Side-chain changes in a minibinder against a Photorhabdus CDI immunity protein

The starting design is a helical minibinder of 65 residues that lays its second helix against the target, a CDI immunity protein domain-containing protein from Photorhabdus. All structures and binding outcomes described here are computational predictions, and none comes from an experiment.

Target sequence: MNKEQISWLMTTKDYLYQDHGRDLYDVIYATLSEDKMSYKLFLKMASEGHGFSPSEGFSYALDQDWDIPEEFNEVTFFLGEYESLSISPNHFVQLMQYITDAYIQAYPNDKASVELYMEQLRERYP

Starting design: NLEKEIEELLQELKSLYKTIPDPKLRVMYKFRIQFAEQQFENGEGDPEYIYQLLLRYKEIIEENR

Predicted starting complex, target first:
């Protein structure tokens, strides 16, 4: 994917890096820049409780990724062999809303679908 | 042959990772195994590297079960 097609995401970097969203930005950036899936699909998967792994040893997990979903209490990012970092589900939703707002400005025709997914995400992680 | 050994090791690991008691480590290896399987099925990367990686995953899982 060329830099023009993901430039909208790059505008979110400084905010995310300053608000505990560094790993979230990095996982989304890796996903889009390597053409693994669209942002719309990424958000849809998140709204259904599914994380993703864009590369070897780099992933993040949501509630449906846990074999026992009741063990889920934090959004966890895995980097390297044993490293994990976590943010609260509520904070994850806040950061995803920020990113989605930037997406809507770049792709206004997708507004209805991504707003639906954001509503579903807020309901999943109130 | 190597491809058959990879297939058998993947099948073994899909059962084995579930024995990890630490939930975060269990989810981590679930993702790692899925990613390696996808690489293998898509013909991506070096099969010998994938095989050695899966052996490494088995070793770590056995140490943490």
């Amino acid at each position: 994917m060329n830099k023009e097609q993901i430039s909208w995401l790059m505008t979110t970097k400084d905010y995310l890096y300053q608000d505990h969203g560094r790993d979230l930005y990095d996982v989304i950036y890796a996903t889009l820049s390597e053409d693994k899936m669209s942002y719309k699909l990424f958000l849809k998967m998140a709204s259904e409780g599914h994380g993703f792994s864009p590369s070897e040893g780099f992933s993040y997990a949501l509630d449906q990724d846990w074999d026992i979903p009741e063990e889920f209490n934090e959004v966890t990012f895995f980097l390297g062999e044993y490293e994990s970092l976590s943010i609260s589900p509520n904070h994850f939703v806040q950061l995803m809303q920020y990113i989605t707002d930037a997406y809507i400005q770049a792709y206004p025709n997708d507004k209805a679908s991504v707003e639906l997914y954001m509503e579903q995400l807020r309901e999943r992680y109130p | 042959n190597l491809e058959k050994e990879i297939e058998e090791l993947l099948q073994e690991l899909k059962s084995l990772y579930k024995t990890i008691p630490d939930p975060k480590l269990r989810v981590m290896y679930k993702f790692r195994i899925q990613f390696a399987e996808q690489q293998f099925e898509n013909g991506e990367g070096d099969p010998e590297y994938i095989y050695q990686l899966l052996l490494r995953y088995k070793e770590i899982i056995e140490e943490n079960r």

Target residues are always labelled as such, and all others belong to the binder. At the start of helix 2, Pro23, Lys24 and Val27 gather around target Trp66, while Arg26 and Lys30 form salt bridges with target Glu71 and Asp67, respectively. Val27 and Met28 rest on target Phe78, Phe31 lies against a patch that includes target Ser59, Ala61 and Asp65, and Arg32 hydrogen-bonds to the backbone of target Gly80. Phe35 meets target Glu56, as do Tyr49 and Leu53 from helix 3. Each candidate is made from the incumbent, the best design so far, and compared with it.

1. The Phe31Val candidate shows essentially unchanged predicted binding. Phe31, in helix 2, contacts target Gly51, Phe52, Ser59, Tyr60, Ala61 and Asp65, whereas valine only grazes target Ser53 and Ser59. Tyr17 gains a hydrogen bond to target Asp67. Either that bond compensates, or the phenyl ring contributes less than its extensive packing suggests. The starting design remains the incumbent.

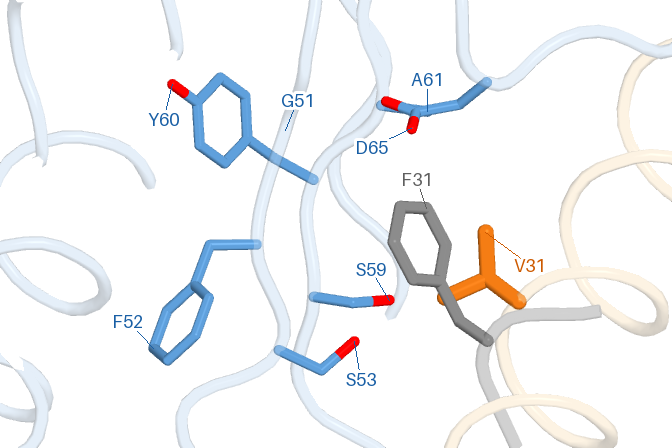
Phe31Val, with the old side chain in gray, the new one in orange, and target residues including Ser59, Ala61 and Asp65 in blue. Dashes in these pictures mark polar contacts in a single prediction; only those that persist from model to model count as bonds in the text.

2. The candidate with Lys24Asp, Arg32Leu and Leu53Val is expected to bind far less tightly than the incumbent. The original residues touch target Trp66 and Thr76, target Gly80 and target Glu56, respectively, but the candidate cannot be placed reliably, so its contacts are unknown. Removing two positive charges and adding a negative one plausibly suits this acidic surface poorly, although no single change can be blamed.

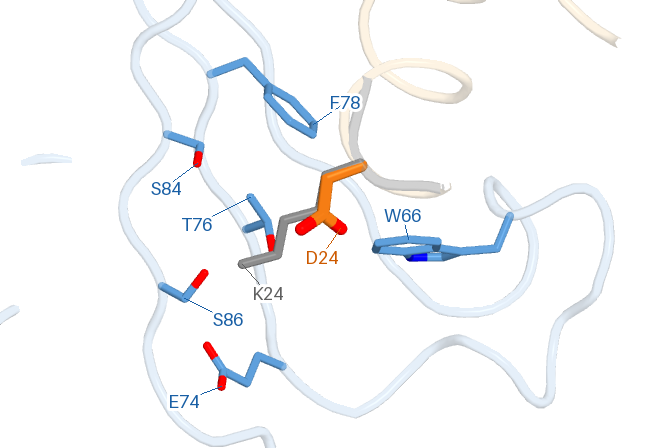
Lys24Asp, laid onto the earlier design's pose, with target Trp66, Glu74, Thr76 and Ser86.

3. Tyr29Lys, Arg32Lys and Leu53Gly together versus the incumbent: the predicted advantage goes to the incumbent. Both new lysines in helix 2 form salt bridges with target Glu81, which Tyr29 only brushes, and Lys32 keeps the bond to target Gly80. In helix 3, however, Gly53 and Tyr49 both lack the earlier packing on target Glu56. Lost packing and glycine's tendency to loosen helices may outweigh the new charge pairs.

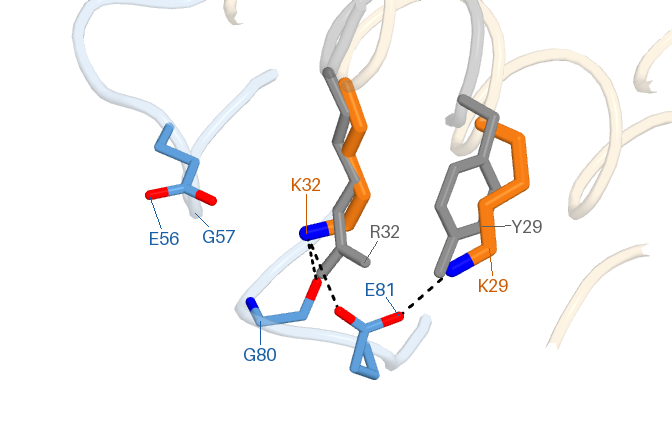
Arg32Lys and Tyr29Lys, with target Glu56, Gly80 and Glu81.

4. In the Phe35Ile candidate, predicted recognition of the target is far poorer than in the incumbent. The helix 2 phenylalanine lies against target Ser55 and Glu56, and with isoleucine no dependable binding arrangement emerges. A branched aliphatic side chain probably cannot replace a flat ring against this loop.

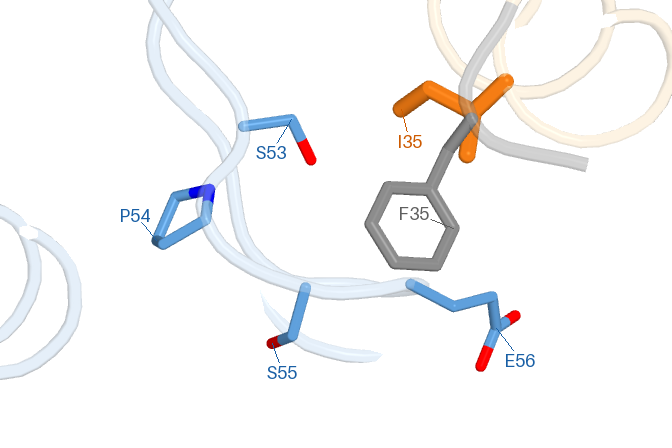
Phe35Ile, with target Ser53, Pro54, Ser55 and Glu56.

5. The Phe35Trp candidate shows improved predicted binding. Tryptophan covers the same target Ser55 and Glu56 with a broader ring that carries a polar NH. Target Glu56 loses Tyr49 as a partner but gains a salt bridge from Arg32 and a hydrogen bond from Tyr57, and Tyr17 bonds to target Asp67. The gain may come from the ring itself or from these rearrangements. Phe35Trp is carried forward.

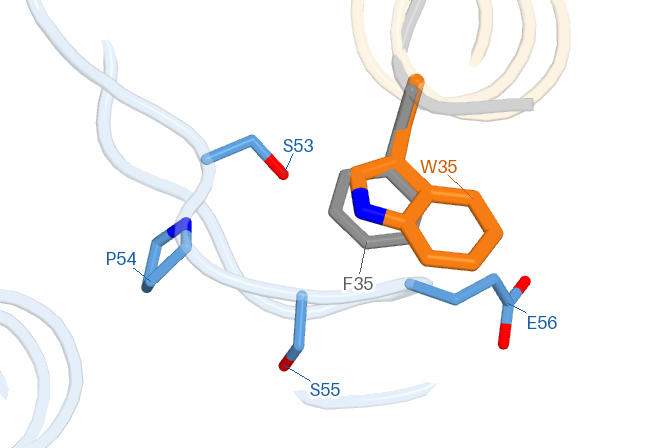
Phe35Trp, with the target loop from Ser53 to Glu56.

6. Taken alone, Phe31His is expected to give tighter binding than the incumbent's. Histidine touches less of the target than phenylalanine does, but it stays against target Ser59, Ala61 and Asp65 and hydrogen-bonds to the serine and the aspartate. Around target Glu56, Tyr49 returns while Arg32 and Tyr57 let go. The site appears to reward polar pairing more than hydrophobic bulk, which also fits the neutral result with valine. Phe31His is carried forward.

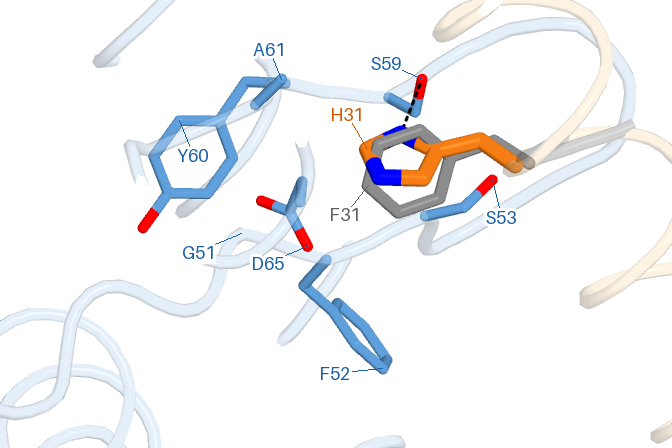
Phe31His, with target Phe52, Ser59, Ala61 and Asp65.

7. Trp35Tyr versus the incumbent: roughly a tie in predicted binding. Tyrosine keeps the contacts with target Ser55 and Glu56 and gives up one that tryptophan makes with target Ser53. Both are large rings bearing a polar group, which may make them interchangeable here. The incumbent keeps Trp35.

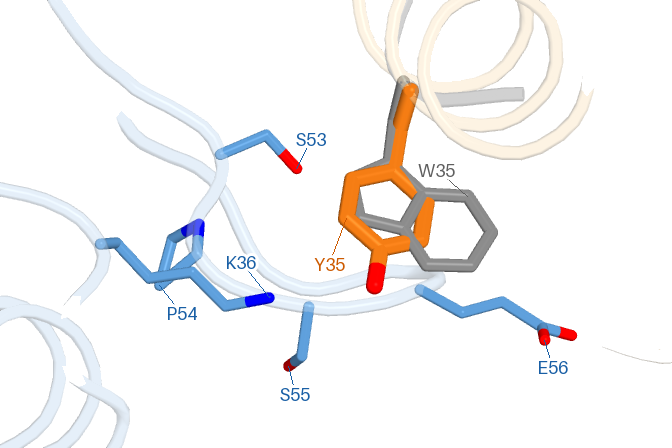
Trp35Tyr, with target Lys36, Ser53, Ser55 and Glu56.

8. With Leu53Ala, Tyr57Glu and Ile60Glu, all in helix 3, modelled recognition is poorer than in the incumbent. Alanine scarcely reaches target Glu56, on which leucine rests, and Glu57 loses the tyrosine's faint contact with the same residue. Glu60 puts a negative charge near target Glu81, which isoleucine only skims. Repulsion and thinner packing are both plausible causes.

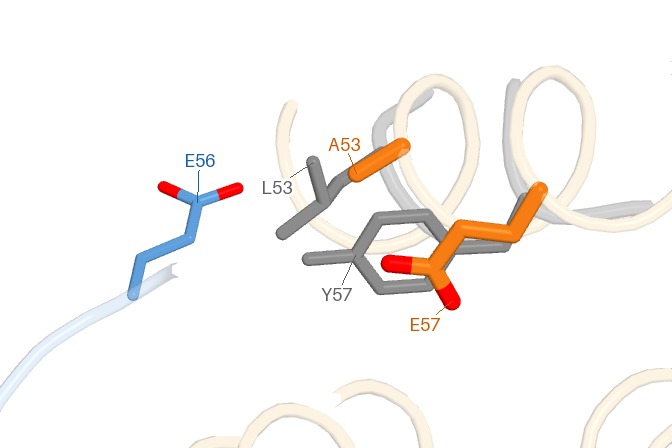
Leu53Ala and Tyr57Glu, with target Glu56.

9. The Gln38Gly candidate shows about the same predicted binding as the incumbent. Neither residue at this helix 2 position makes lasting contact with the target, and Trp35 loses its contact with target Ser53 at no evident cost. The position seems to lie outside the interface, and the change is not kept.

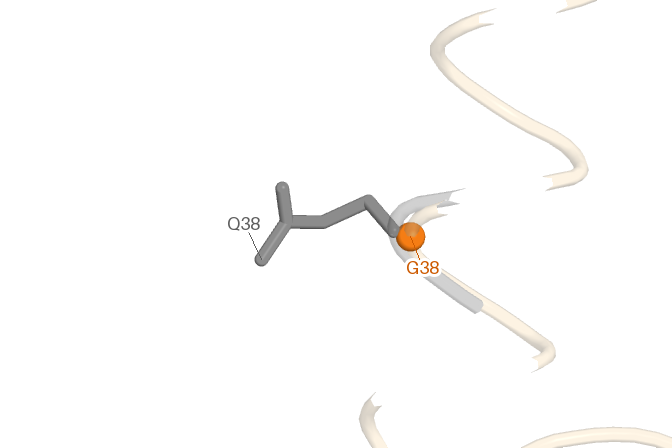
Gln38Gly, with no target residue near enough to be drawn.

10. On its own, Arg26Ser is predicted to leave binding far weaker than the incumbent's. Arg26, early in helix 2, forms a salt bridge with target Glu71, and the serine candidate finds no well-defined position on the target. Serine has neither the reach nor the charge of arginine, so the result suggests that this bridge anchors the helix.

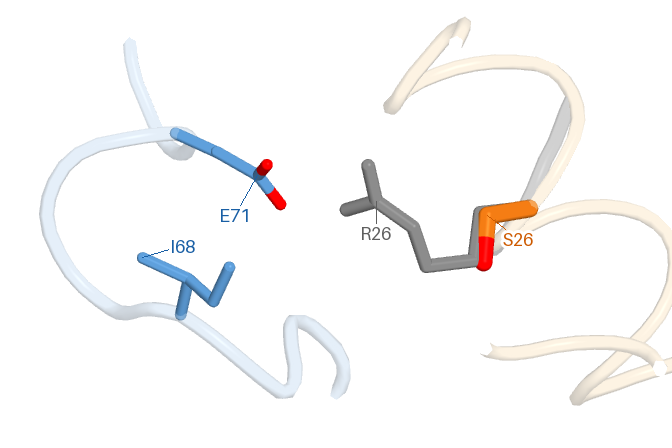
Arg26Ser, laid onto the earlier design's pose, with target Ile68 and Glu71.

11. Lys24Val, Arg56Asn and Ile60Arg versus the incumbent: computed binding favors the incumbent. There, Lys24 lies on target Trp66 and Thr76, pairs with target Glu74 and hydrogen-bonds to target Ser86, while Arg56 pairs with target Glu81. The candidate docks differently, with Val24 out of contact and Asn56 and Arg60 both bonding to the backbone of target Ser53. These new helix 3 contacts apparently fail to repay the lost salt bridges, though the three effects cannot be separated.

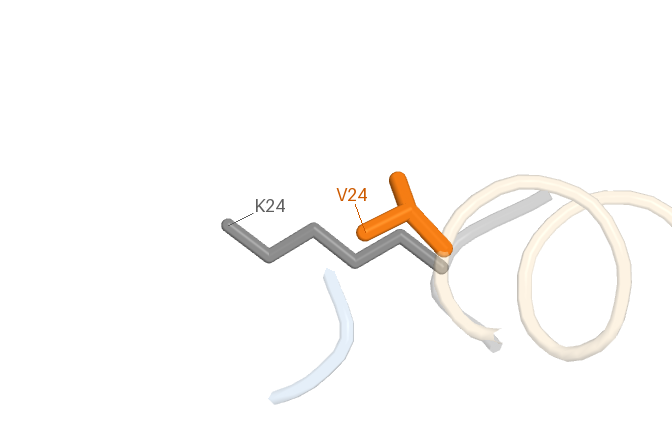
Lys24Val, with the old binder laid onto the new pose and no target residue near enough to be drawn.

12. In the Val27Arg candidate, predicted recognition is far poorer than in the incumbent. This helix 2 valine fits against target Asp65, Trp66 and Phe78. Arginine still touches both rings, but Pro23 leaves target Trp66 and Tyr17 leaves target Asp67. New salt bridges from Arg26 and Arg32 do not rescue the candidate. A long, charged side chain probably fits this aromatic patch badly, however acidic the surroundings.

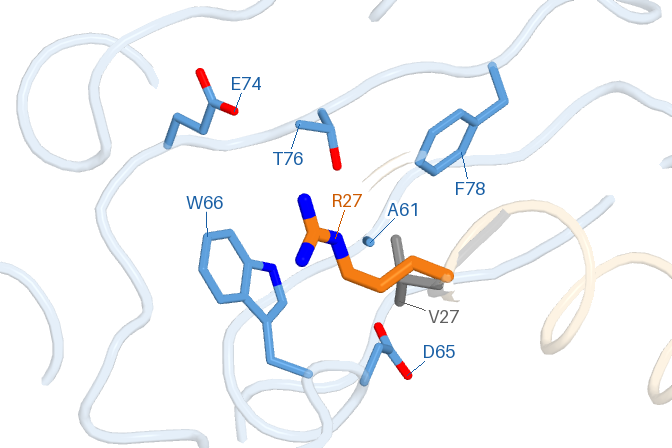
Val27Arg, with target Asp65, Trp66 and Phe78.

13. The candidate with Met28Gln, Trp35Tyr and Ile60Val shows improved predicted binding. Gln28 keeps methionine's contact with target Phe78, adds target Tyr82 and hydrogen-bonds to the backbone of target Gly80. Val60 also settles on target Tyr82, where isoleucine only skims target Glu81, and Tyr35 stays on target Ser55 and Glu56. Tyr29 now bonds to the backbone of target Glu81, and Arg32 replaces Tyr49 at target Glu56. Since Trp35Tyr alone is neutral, closer engagement of the target's Gly80 to Tyr82 loop is the likelier source of the gain. All three changes are carried forward.

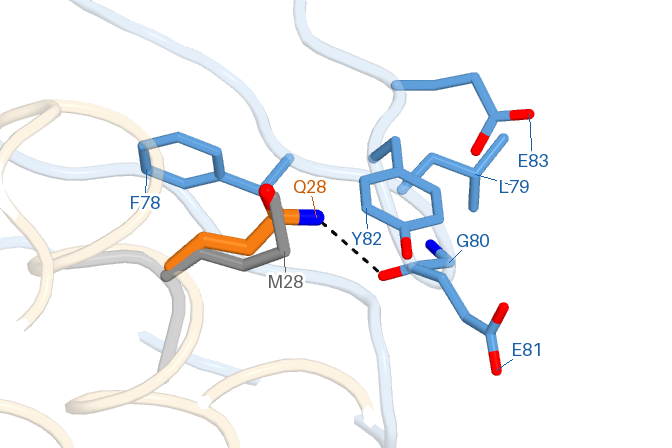
Met28Gln, with target Phe78, Gly80, Glu81 and Tyr82.

14. The candidate with Asp22Ser, Gln28Glu and Asp46Ser is expected to bind far less tightly than the incumbent. Loop positions 22 and 46 have no persistent target contact before or after. Glu28 retains only target Phe78, Tyr29 comes away from target Glu81, and Arg32 loses its salt bridge. Glutamate cannot donate a hydrogen bond as glutamine does, which may explain part of the loss.

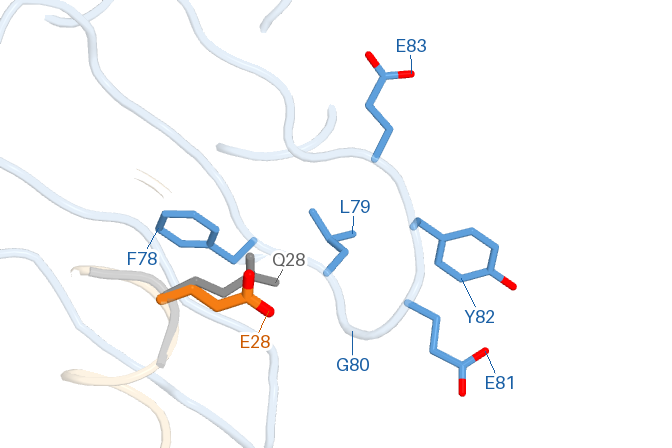
Gln28Glu, with target Phe78, Gly80, Glu81 and Tyr82.

15. Tyr17Arg versus the incumbent: predicted binding is about level. This helix 1 position exchanges a hydrogen bond to target Asp67 for a salt bridge. Arg26 also pairs with that aspartate, but Lys30 ceases to, so the basic residues may simply be competing for one partner. The incumbent keeps Tyr17.

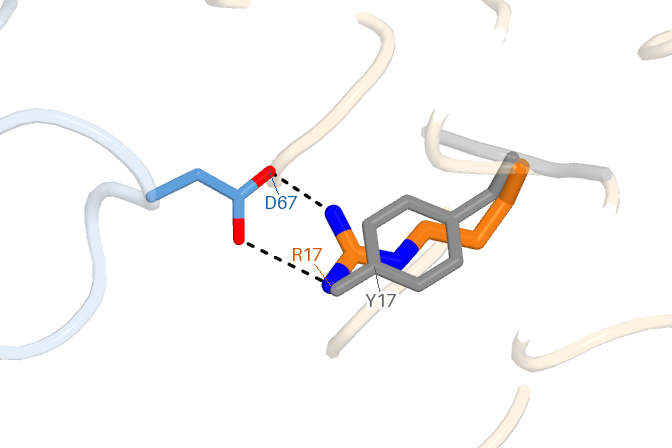
Tyr17Arg, with target Asp67.

16. With Tyr35His, Leu53Glu and Glu63Arg, modelled recognition is far poorer than in the incumbent. Histidine keeps the tyrosine's contacts and adds target Ser53, while Arg63 loses a marginal contact with target Tyr82. Glu53 sits on target Glu56 as leucine does, but brings like charges together. Gln28 and Tyr29 also slip from target Tyr82 and Glu81. Repulsion is a likely contributor, although the smaller ring at position 35 may matter too.

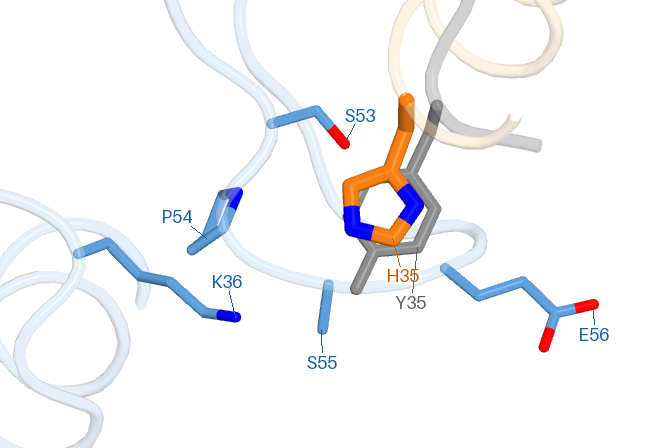
Tyr35His, with target Ser53, Ser55 and Glu56.

17. The Tyr35Phe candidate shows reduced predicted binding. Phenylalanine still covers target Ser55 and Glu56 and even adds target Ser53, but Gln28 loses its packing on target Tyr82, as does Tyr29 on target Glu81. The local contacts do not explain the hydroxyl's value, since no bond from it to the target is evident. A preference for a large ring with a polar group would, however, also fit tryptophan's advantage over phenylalanine.

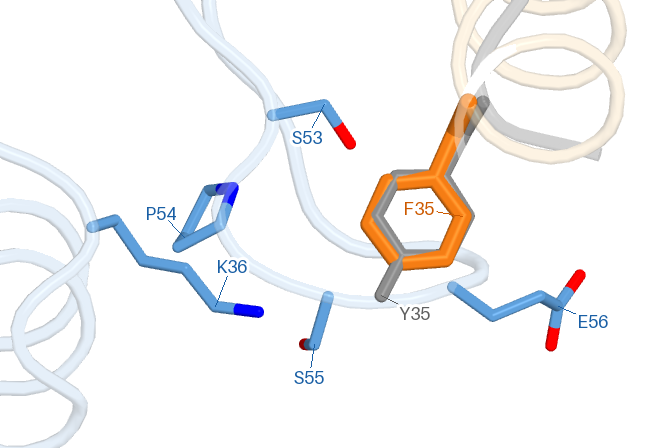
Tyr35Phe, with target Lys36, Ser53, Ser55 and Glu56.

18. Taken alone, Gln28Glu is predicted to give weaker binding than the incumbent's. Glutamate stays on target Phe78 but loses target Gly80 and Tyr82, and both Tyr29 and Arg56 release target Glu81. Because the two side chains are similar in shape, the missing donor and added charge are the probable causes. The loss is smaller than in candidate 14, suggesting that the serine changes there add a cost that direct contacts do not explain.

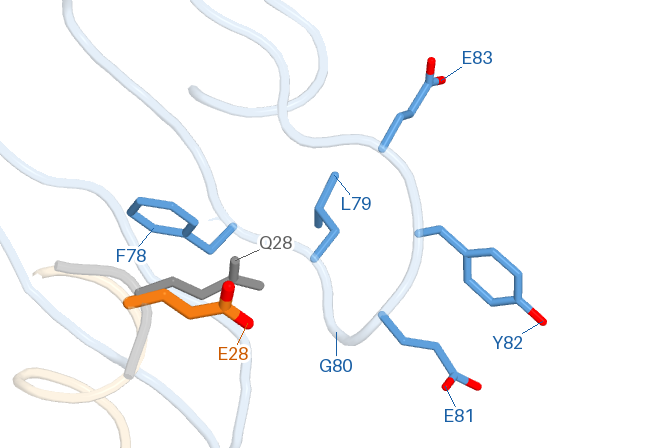
Gln28Glu, with the target segment from Phe78 to Glu83.

The best design overall is candidate 13, which differs from the start by Met28Gln, Phe31His, Phe35Tyr and Ile60Val. Its predicted binding is far better than that of the starting design, and its interface is modelled with confidence.

Final design: NLEKEIEELLQELKSLYKTIPDPKLRVQYKHRIQYAEQQFENGEGDPEYIYQLLLRYKEVIEENR

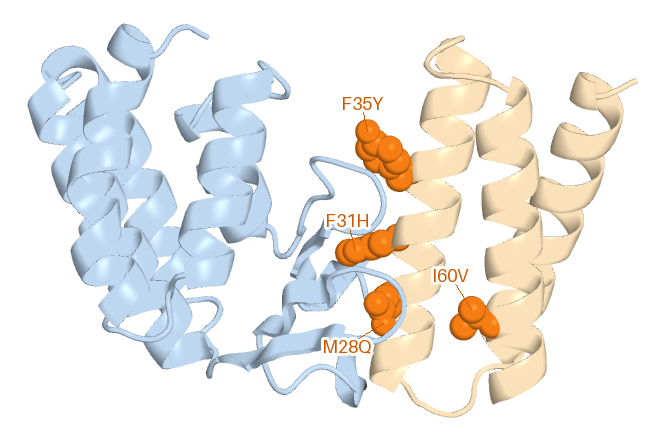
The final complex, with the target in pale blue, the binder in pale orange and the side chains that differ from the start as orange spheres.

Against this target, the predictions favor an interface carried by helix 2, with basic side chains facing the acidic ones. Arg26 at target Glu71 has the clearest support, and Lys24, Lys30, Arg32 and helix 3's Arg56 pair with target Glu74, Asp67, Glu56 and Glu81, respectively. Among these charges, the favored residues are a compact hydrophobe at position 27 against target Trp66 and Phe78, a hydrogen-bonding histidine at 31 for target Ser59 and Asp65, and tyrosine or tryptophan at 35. A neutral amide at 28 and aliphatic residues at 53 and 60 also appear suitable, though much of that evidence comes from combined changes. The predictions disfavor removing Arg26, placing arginine at 27 or isoleucine at 35, and bringing acidic side chains close to target Glu56 or the loop around target Glu81.